Side-chain preferences of a nanobody against a DUF1445 domain-containing protein

A loop proline offers its backbone as a hydrogen-bond partner on the surface of the target, a bacterial DUF1445 domain-containing protein. Around it, a short strand, one face of a helix and further loops form the site considered here. All structures and outcomes described come from computational prediction, and none from a binding experiment.

Target sequence: MIGCSFSFEAELLAAGIEVRHITEGVNVPMYNTNLPLQGAGALHGNMVVSMRPIPASQVAKAVEVTAAIPRVHGAPIHVGNPASLGIKDLSHPDYGDPVTIKDGELPVFWPCGVTPQNAIM

Starting nanobody: EVKLVESGGGLVQPGGSLRLSCAASGFTGIFIYMGWYRQTPGKQRDLVADISSSGSTVYGDSVKGRFTISRDNTKNTVYLQMNSLKPEDTAVYYCARLDREGYTLVLYWGQGTQVTVSS

Computed backbone of the complex, before any changes:
Amino acid sequence: MIGCSFSFEAELLAAGIEVRHITEGVNVPMYNTNLPLQGAGALHGNMVVSMRPIPASQVAKAVEVTAAIPRVHGAPIHVGNPASLGIKDLSHPDYGDPVTIKDGELPVFWPCGVTPQNAIM
Amino acid sequence: EVKLVESGGGLVQPGGSLRLSCAASGFTGIFIYMGWYRQTPGKQRDLVADISSSGSTVYGDSVKGRFTISRDNTKNTVYLQMNSLKPEDTAVYYCARLDREGYTLVLYWGQGTQVTVSS
């Protein structure tokens, strides 16, 4: 299983933002994306992301509180349409469990805390 | 340099209308959302309206049916048409823009424009 760091979730909870997989008692949904990994040049493979549905009214706050973490770089990489990341169906995550997405919520995507590309060439 | 410039705020009577504009310049990231938030003293900024790069819109519950967000892509400008204004709409209105820069989202804010609804 590809591991994800979730240290930014404490900041979400402290800001009053529900973390849906915690509420539902399941593993966070994770998806393969069409974003190539950056950094070492010769690396191959694509980024894996985790998804948390967040009320549209709280998305800016979620970005701000997670971006403020100085050494974790916890800001999300995308909000909204999963097709932009090459994700075809949010209800069928590649890893973890699906979560409920309620009316008025947007999917918000964070990179996994463990970079799977470090193991792939 | 990135810049968000708001205009169109002011004093208006209840039931009146205002149109806010936010012109964006200097941005090189991938545009995700742009829109408006408002803040009253002692409170957090609340969503008023956002418009996505695909044109999808989201409104705060208290402004649905009264406010309309739109975007002019040729001018990189977002507008907020505010109709049927109420005293509770009094706030500083901030333009906000969410970009993807590399593999991270970055949220940018304007300086804010005051809207006062009072007789």

Residues are numbered sequentially along each chain, without an antibody scheme. In the starting design, CDR3 residue Leu105 forms a backbone hydrogen bond with that proline, target Pro76, while binder Tyr103 lies along the target loop from Leu35 to Gln38. Binder Tyr33 rests on Val79 of the target strand. The target helix, running through Ala56, Ala60 and Glu64, meets binder Val58, Leu98 and Leu107 and the framework residues Tyr37, Gln44, Leu47 and Trp109. Each step modifies the working design, the best variant so far.

The first step, R100V, ranks lower than the start. Binder Arg100, in CDR3, only grazes target Leu35, Ile77, His78 and Leu85, and the valine variant cannot be placed reliably. A short, branched side chain may lack the necessary reach, although such light contacts explain little. Arginine stays.

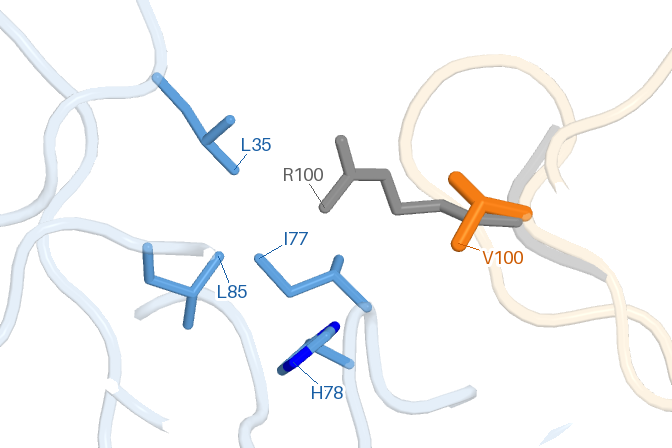
R100V overlaid on the earlier pose, with the old side chain gray, the new one orange, and target Leu35, Ile77, His78 and Leu85 blue. Here and below, any dashes link polar atoms that lie close in one sampled model; the text follows the consensus of the predictions, so the two can differ.

With L105E, predicted affinity decreases sharply. The binder's leucine lies against target Pro76, Ile77 and His78, whereas the glutamate variant has no dependable pose. Burying a charge on this largely nonpolar surface is probably costly, and the edit is dropped.

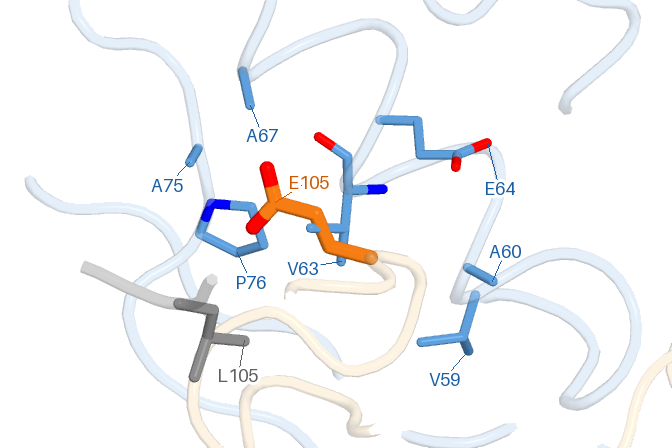
L105E overlaid on the earlier pose, with target Val63, Glu64, Ala67, Ala75 and Pro76.

L98I comes out ahead in the prediction and enters the working design. The CDR3 leucine presses on target Val63, while isoleucine only brushes Val59 and Val63. Elsewhere, however, binder Arg100 and Tyr103 gain contact with target Ile77, and binder Leu105 with target Val63. The benefit may therefore be indirect, with the altered shape letting the rest of the loop settle closer.

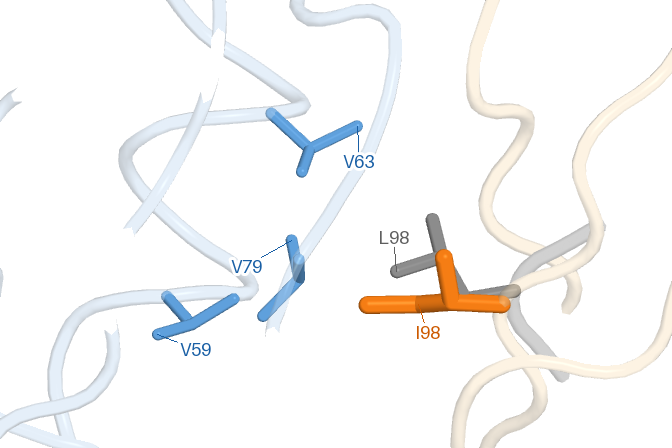
L98I beside target Val59, Val63 and Val79.

V58F+Y103L ranks far lower and is not retained. Before the edits, Val58 in CDR2 touches target Ala56, and binder Tyr103 hydrogen-bonds to the backbone of target Pro36 while lying among Leu35, Gln38, Met47 and Ile77. The variant yields no trustworthy complex. Either added bulk at position 58 or loss of the tyrosine could be responsible.

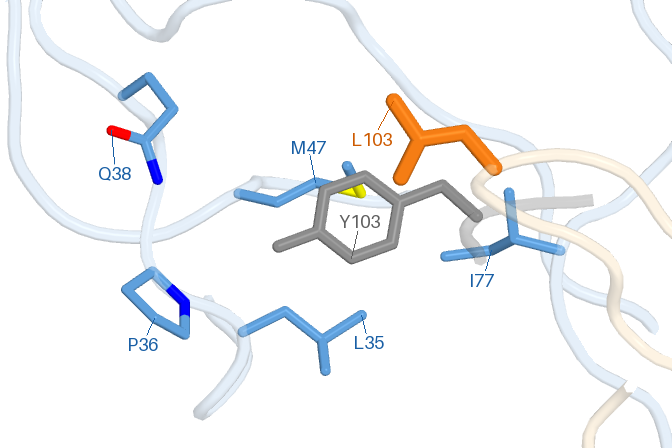
Y103L with target Leu35, Pro36, Gln38, Met47 and Ile77.

Predicted affinity increases greatly with Y33R, which is carried forward. The CDR1 tyrosine contacts target Val79 and Leu106, and arginine keeps only Val79, so the contacts do not account for the gain. One possibility is that its flexible hydrocarbon stem covers the valine while its positive charge suits the wider surroundings.

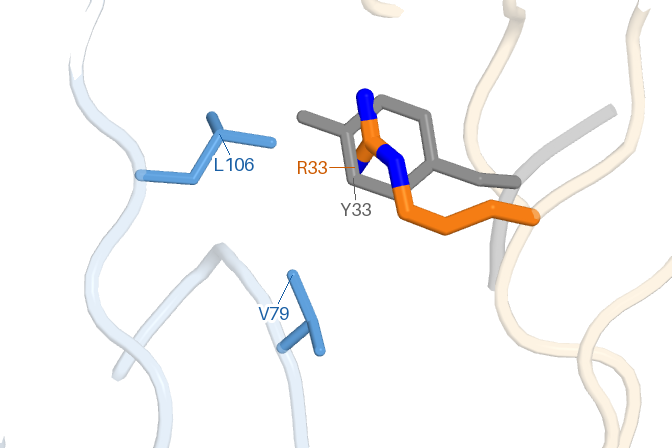
Y33R beside target Val79 and Leu106.

V58Y falls far behind the working design in the prediction. Tyrosine preserves the valine's contact with target Ala56 and also reaches Leu106. Touching more of the target is thus no guarantee of improvement, and the ring may be too large for the nanobody to sit comfortably. Valine remains, and the result casts suspicion on the earlier phenylalanine at this position.

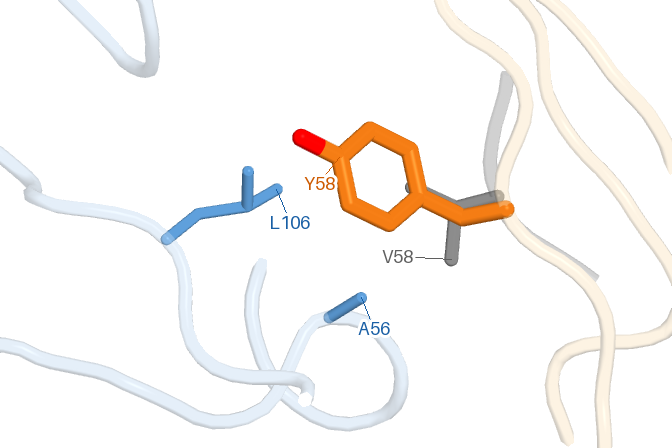
V58Y beside target Ala56 and Leu106.

The step to L107F ranks much lower, so leucine is kept. Binder Leu107 lies across Ala60 and Glu64 of the target helix, and with phenylalanine no reliable arrangement emerges. Since both side chains are hydrophobic, the likely difficulty is the size and flatness of the ring.

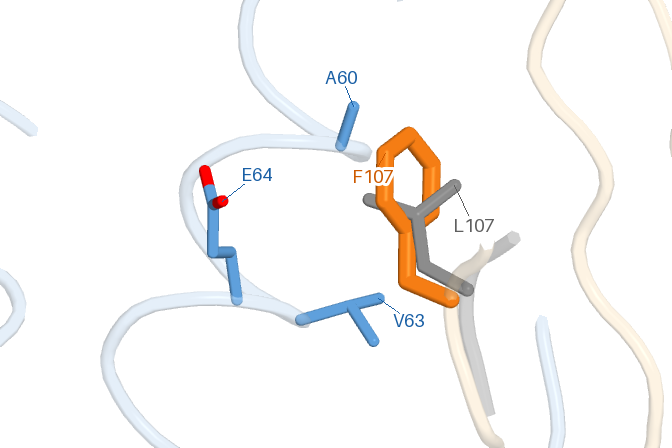
L107F with target Ala60, Val63 and Glu64.

For R100Y+L107N, predicted affinity decreases steeply, and neither edit is kept. In the working design, binder Arg100 leans on target Ile77 and binder Leu107 covers the helix; the variant's placement is uncertain. Asparagine would provide less nonpolar cover, and tyrosine is stiffer than arginine, but their effects cannot be separated.

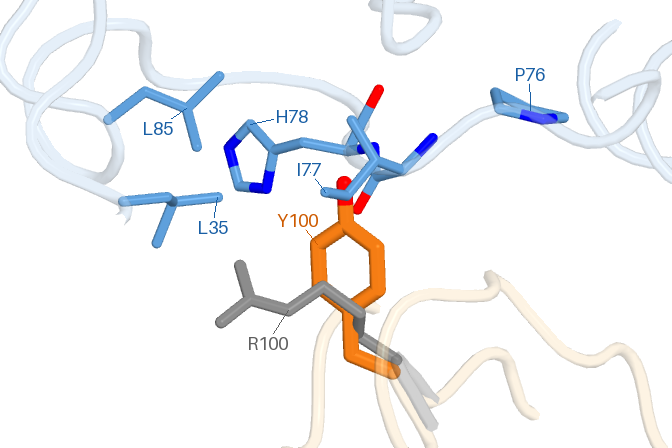
R100Y overlaid on the earlier pose, with target Leu35, Pro76, Ile77, His78 and Leu85.

I98W ranks far below the working design. Binder Ile98 makes only glancing contact with target Val59 and Val63, which might suggest room to spare, yet the tryptophan variant finds no convincing pose. The space probably accommodates a compact aliphatic group better than an indole, and isoleucine stays.

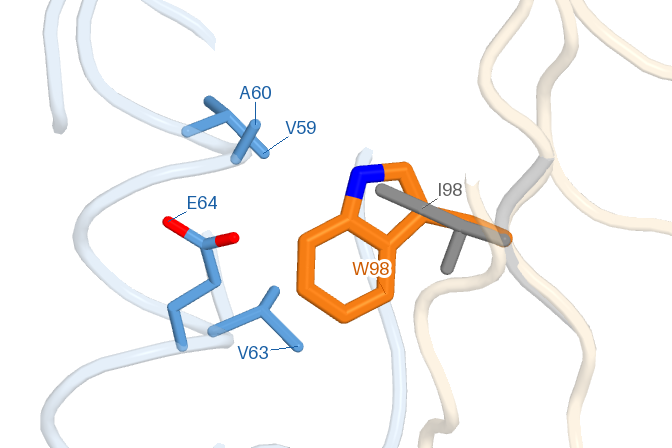
I98W overlaid on the earlier pose, with target Val59, Ala60, Val63 and Glu64.

Y103N+L105A comes out far behind in the prediction and is set aside. At this stage binder Tyr103 bonds to the target's Pro36 backbone and touches Met47 and Ile77, while binder Leu105 nestles among target Val63, Pro76, Ile77, His78 and Val79. Both edits remove nonpolar surface, and the resulting complex is not reliably modelled. This step alone cannot say which loss matters more.

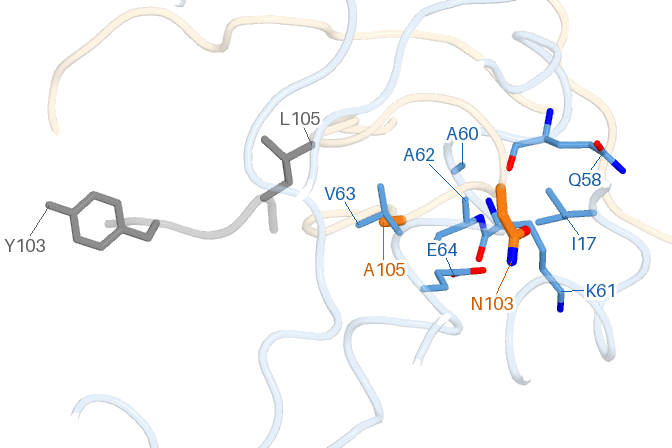
Y103N+L105A overlaid on the earlier pose, with target residues including Ala60, Lys61, Val63 and Glu64.

S54D+T104R ranks higher, and both edits join the working design. Ser54 in CDR2 has no lasting partner, whereas aspartate hydrogen-bonds to target Asn81. Thr104 in CDR3 skims target Ala75, Pro76 and Ile77, whereas the longer arginine lies against Ala75 and bonds to the backbone of Ala67. Each edit adds a polar interaction at a loosely engaged position, so either or both may supply the gain.

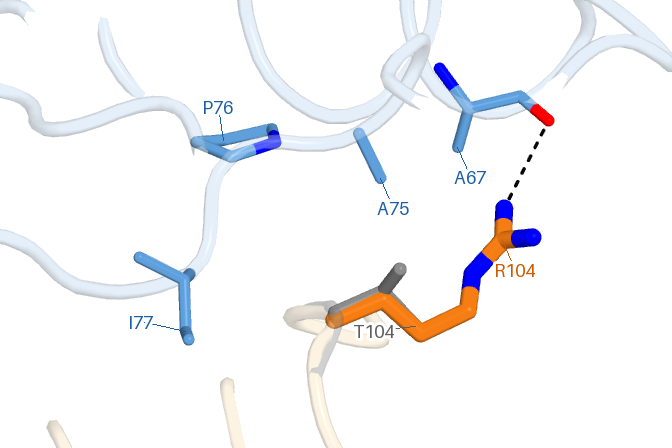
T104R with target Ala67, Ala75, Pro76 and Ile77.

I32H+R104L brings a large decrease in predicted affinity and is discarded. Ile32 in CDR1 sits at the fringe of target His78 and Val79, and binder Arg104 holds the backbone of target Ala67. The variant's pose is unresolved. A leucine side chain cannot make that hydrogen bond, and histidine places a polar ring beside the strand, but neither effect is isolated.

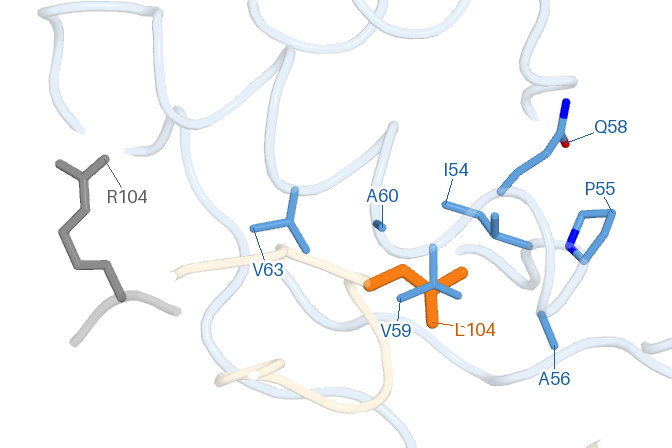
R104L overlaid on the earlier pose, with target residues including Ala56, Val59, Ala60 and Val63.

With S52L, the design ranks lower. Binder Ser52 has no persistent target contact, and leucine gains one with target Leu106. At the same time, binder Arg33 and Leu105 both lose their hold on target Val79. The new contact appears to come at the expense of more useful ones, and serine is retained.

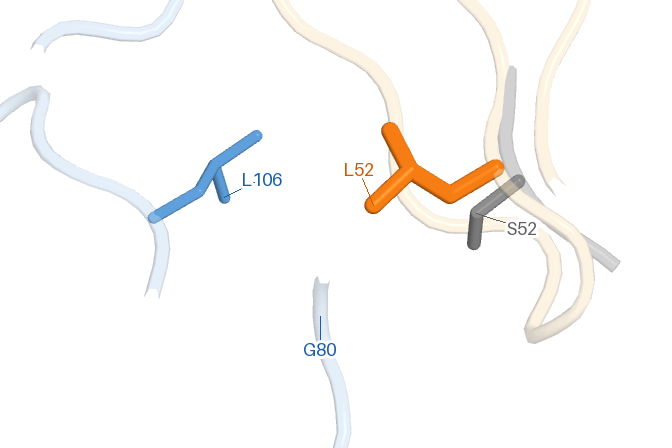
S52L beside target Gly80 and Leu106.

L105I comes out behind in the prediction. Isoleucine preserves the backbone bond to target Pro76 and the contacts with Val63, Pro76 and Ile77, but loses His78 and Val79. Branching nearer the backbone seems to limit its coverage of the strand, so the working design keeps leucine.

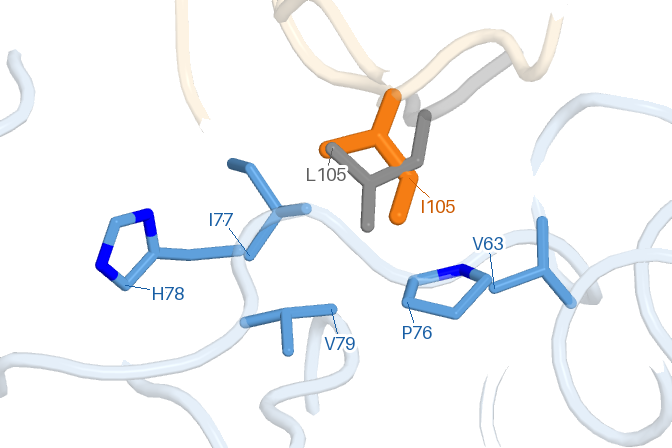
L105I with target Val63, Pro76, Ile77, His78 and Val79.

Y103N on its own leaves predicted affinity essentially unchanged, and tyrosine stays. Asparagine gives up the hydrogen bond to target Pro36 and the contact with Met47 while still touching Ile77, so the lost interactions appear dispensable. This points to L105A as the likelier cause of the Y103N+L105A result, although the working design has since changed at positions 54 and 104.

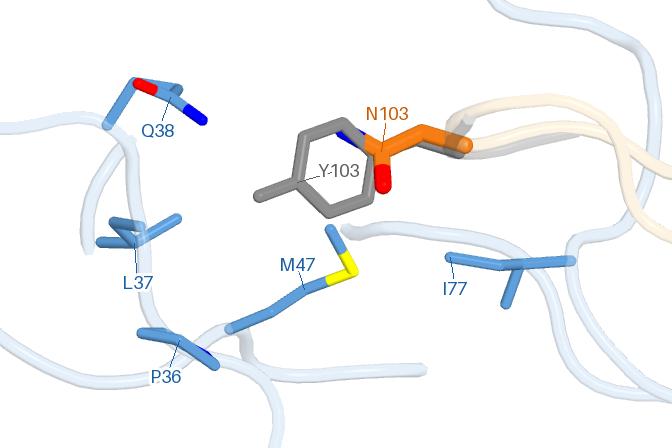
Y103N with target Pro36, Leu37, Gln38, Met47 and Ile77.

R33W ranks much lower and is not adopted. Binder Arg33 rests on target Val79, whereas tryptophan, despite its size, makes only faint contact with Val79 and Leu106. Together with the original tyrosine, this suggests that aromatic rings suit the position less well than a long, flexible, cationic chain.

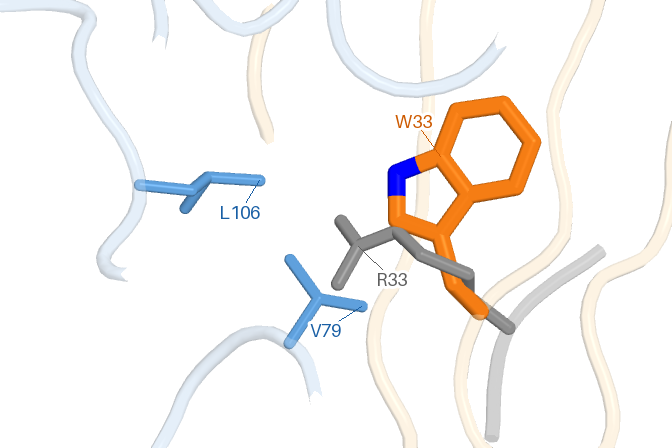
R33W beside target Val79 and Leu106.

On making I32Y, predicted affinity decreases greatly. Where isoleucine scarcely meets target His78 and Val79, tyrosine lies against both and hydrogen-bonds to His78 and the Val79 backbone. Meanwhile binder Arg33 leaves target Val79, binder Asp54 loses its bond to target Asn81, and binder Arg100 trades packing against target Ile77 for a bond to its backbone. The ring plausibly gains its place by displacing neighbouring interactions, and isoleucine remains.

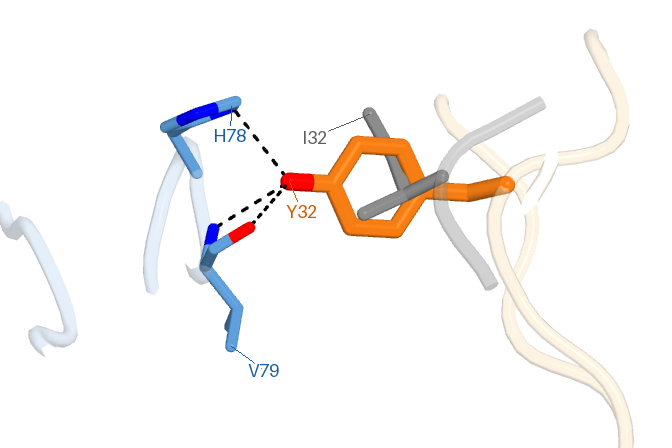
I32Y beside target His78 and Val79.

Y103F+L105I ranks lower, leaving the working design as it is. Lacking the hydroxyl, phenylalanine loses the bond to target Pro36, but keeps Met47 and Ile77 and adds Leu35 and Gln38. Isoleucine again misses target His78 and Val79. Because L105I alone also ranks lower, it may be sufficient to explain the result.

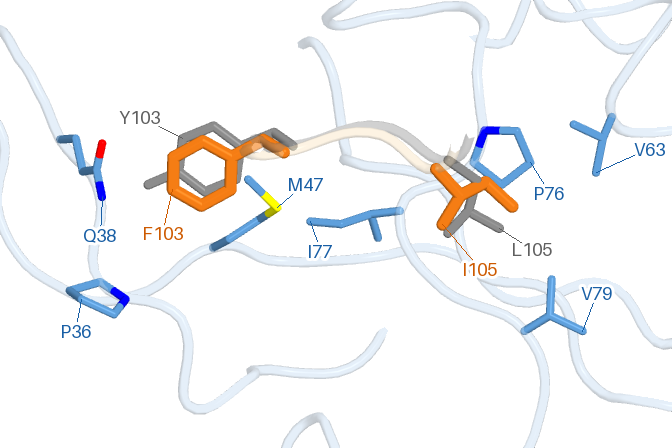
Y103F+L105I with target Pro36, Gln38, Met47, Val63, Pro76, Ile77 and Val79.

R33D comes out far behind in the prediction, and arginine is kept. Aspartate hardly reaches target Val79, against which the arginine lies. The edit both shortens the side chain and reverses its charge, and either change could contribute.

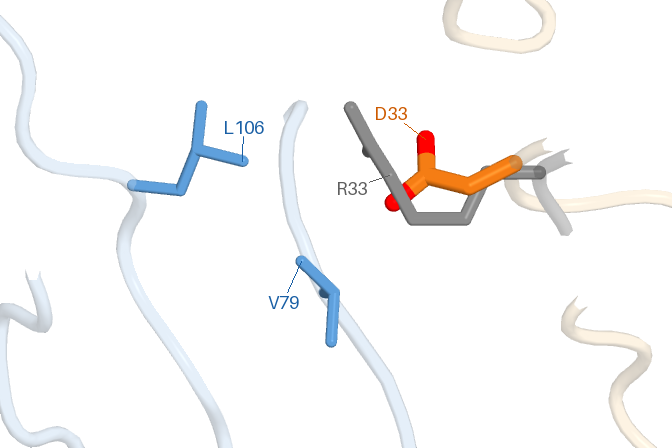
R33D beside target Val79 and Leu106.

The best design overall carries Y33R+S54D+L98I+T104R. It ranks far higher than the start, and its interface is predicted with confidence.

Final nanobody: EVKLVESGGGLVQPGGSLRLSCAASGFTGIFIRMGWYRQTPGKQRDLVADISSDGSTVYGDSVKGRFTISRDNTKNTVYLQMNSLKPEDTAVYYCARIDREGYRLVLYWGQGTQVTVSS

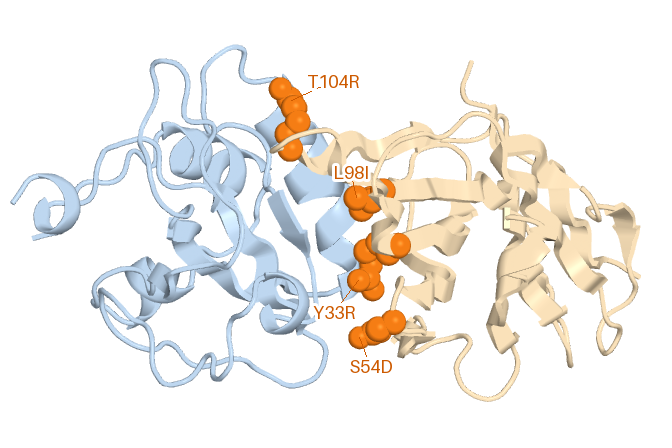
The final complex, with the target pale blue, the binder pale orange and the side chains that differ from the start as orange spheres.

Taken together, the predictions favor a binder that covers the target from Pro76 to Val79 and fits closely against the adjacent helix. Leucine is preferred at binder position 105, where it spans both surfaces, and at 107, on the helix. Binder position 33 does best with arginine lying on target Val79, and compact aliphatic residues suit positions 32, 58 and 98. Binder Asp54 and Arg104 are favored as a pair, bonding to target Asn81 and the Ala67 backbone. Arginine is preferred to valine at binder position 100, while position 103 tolerates asparagine in place of tyrosine. Framework residues Tyr37, Leu47 and Trp109 also contact the helix, although alternatives there are untested.

The predictions disfavor aromatic rings at binder positions 32, 33, 58, 98 and 107, acidic residues at 33 and 105, and even the modest change to isoleucine at 105. They also argue against added bulk, as at position 52, that gains a local contact while drawing other binder residues away from target Val79.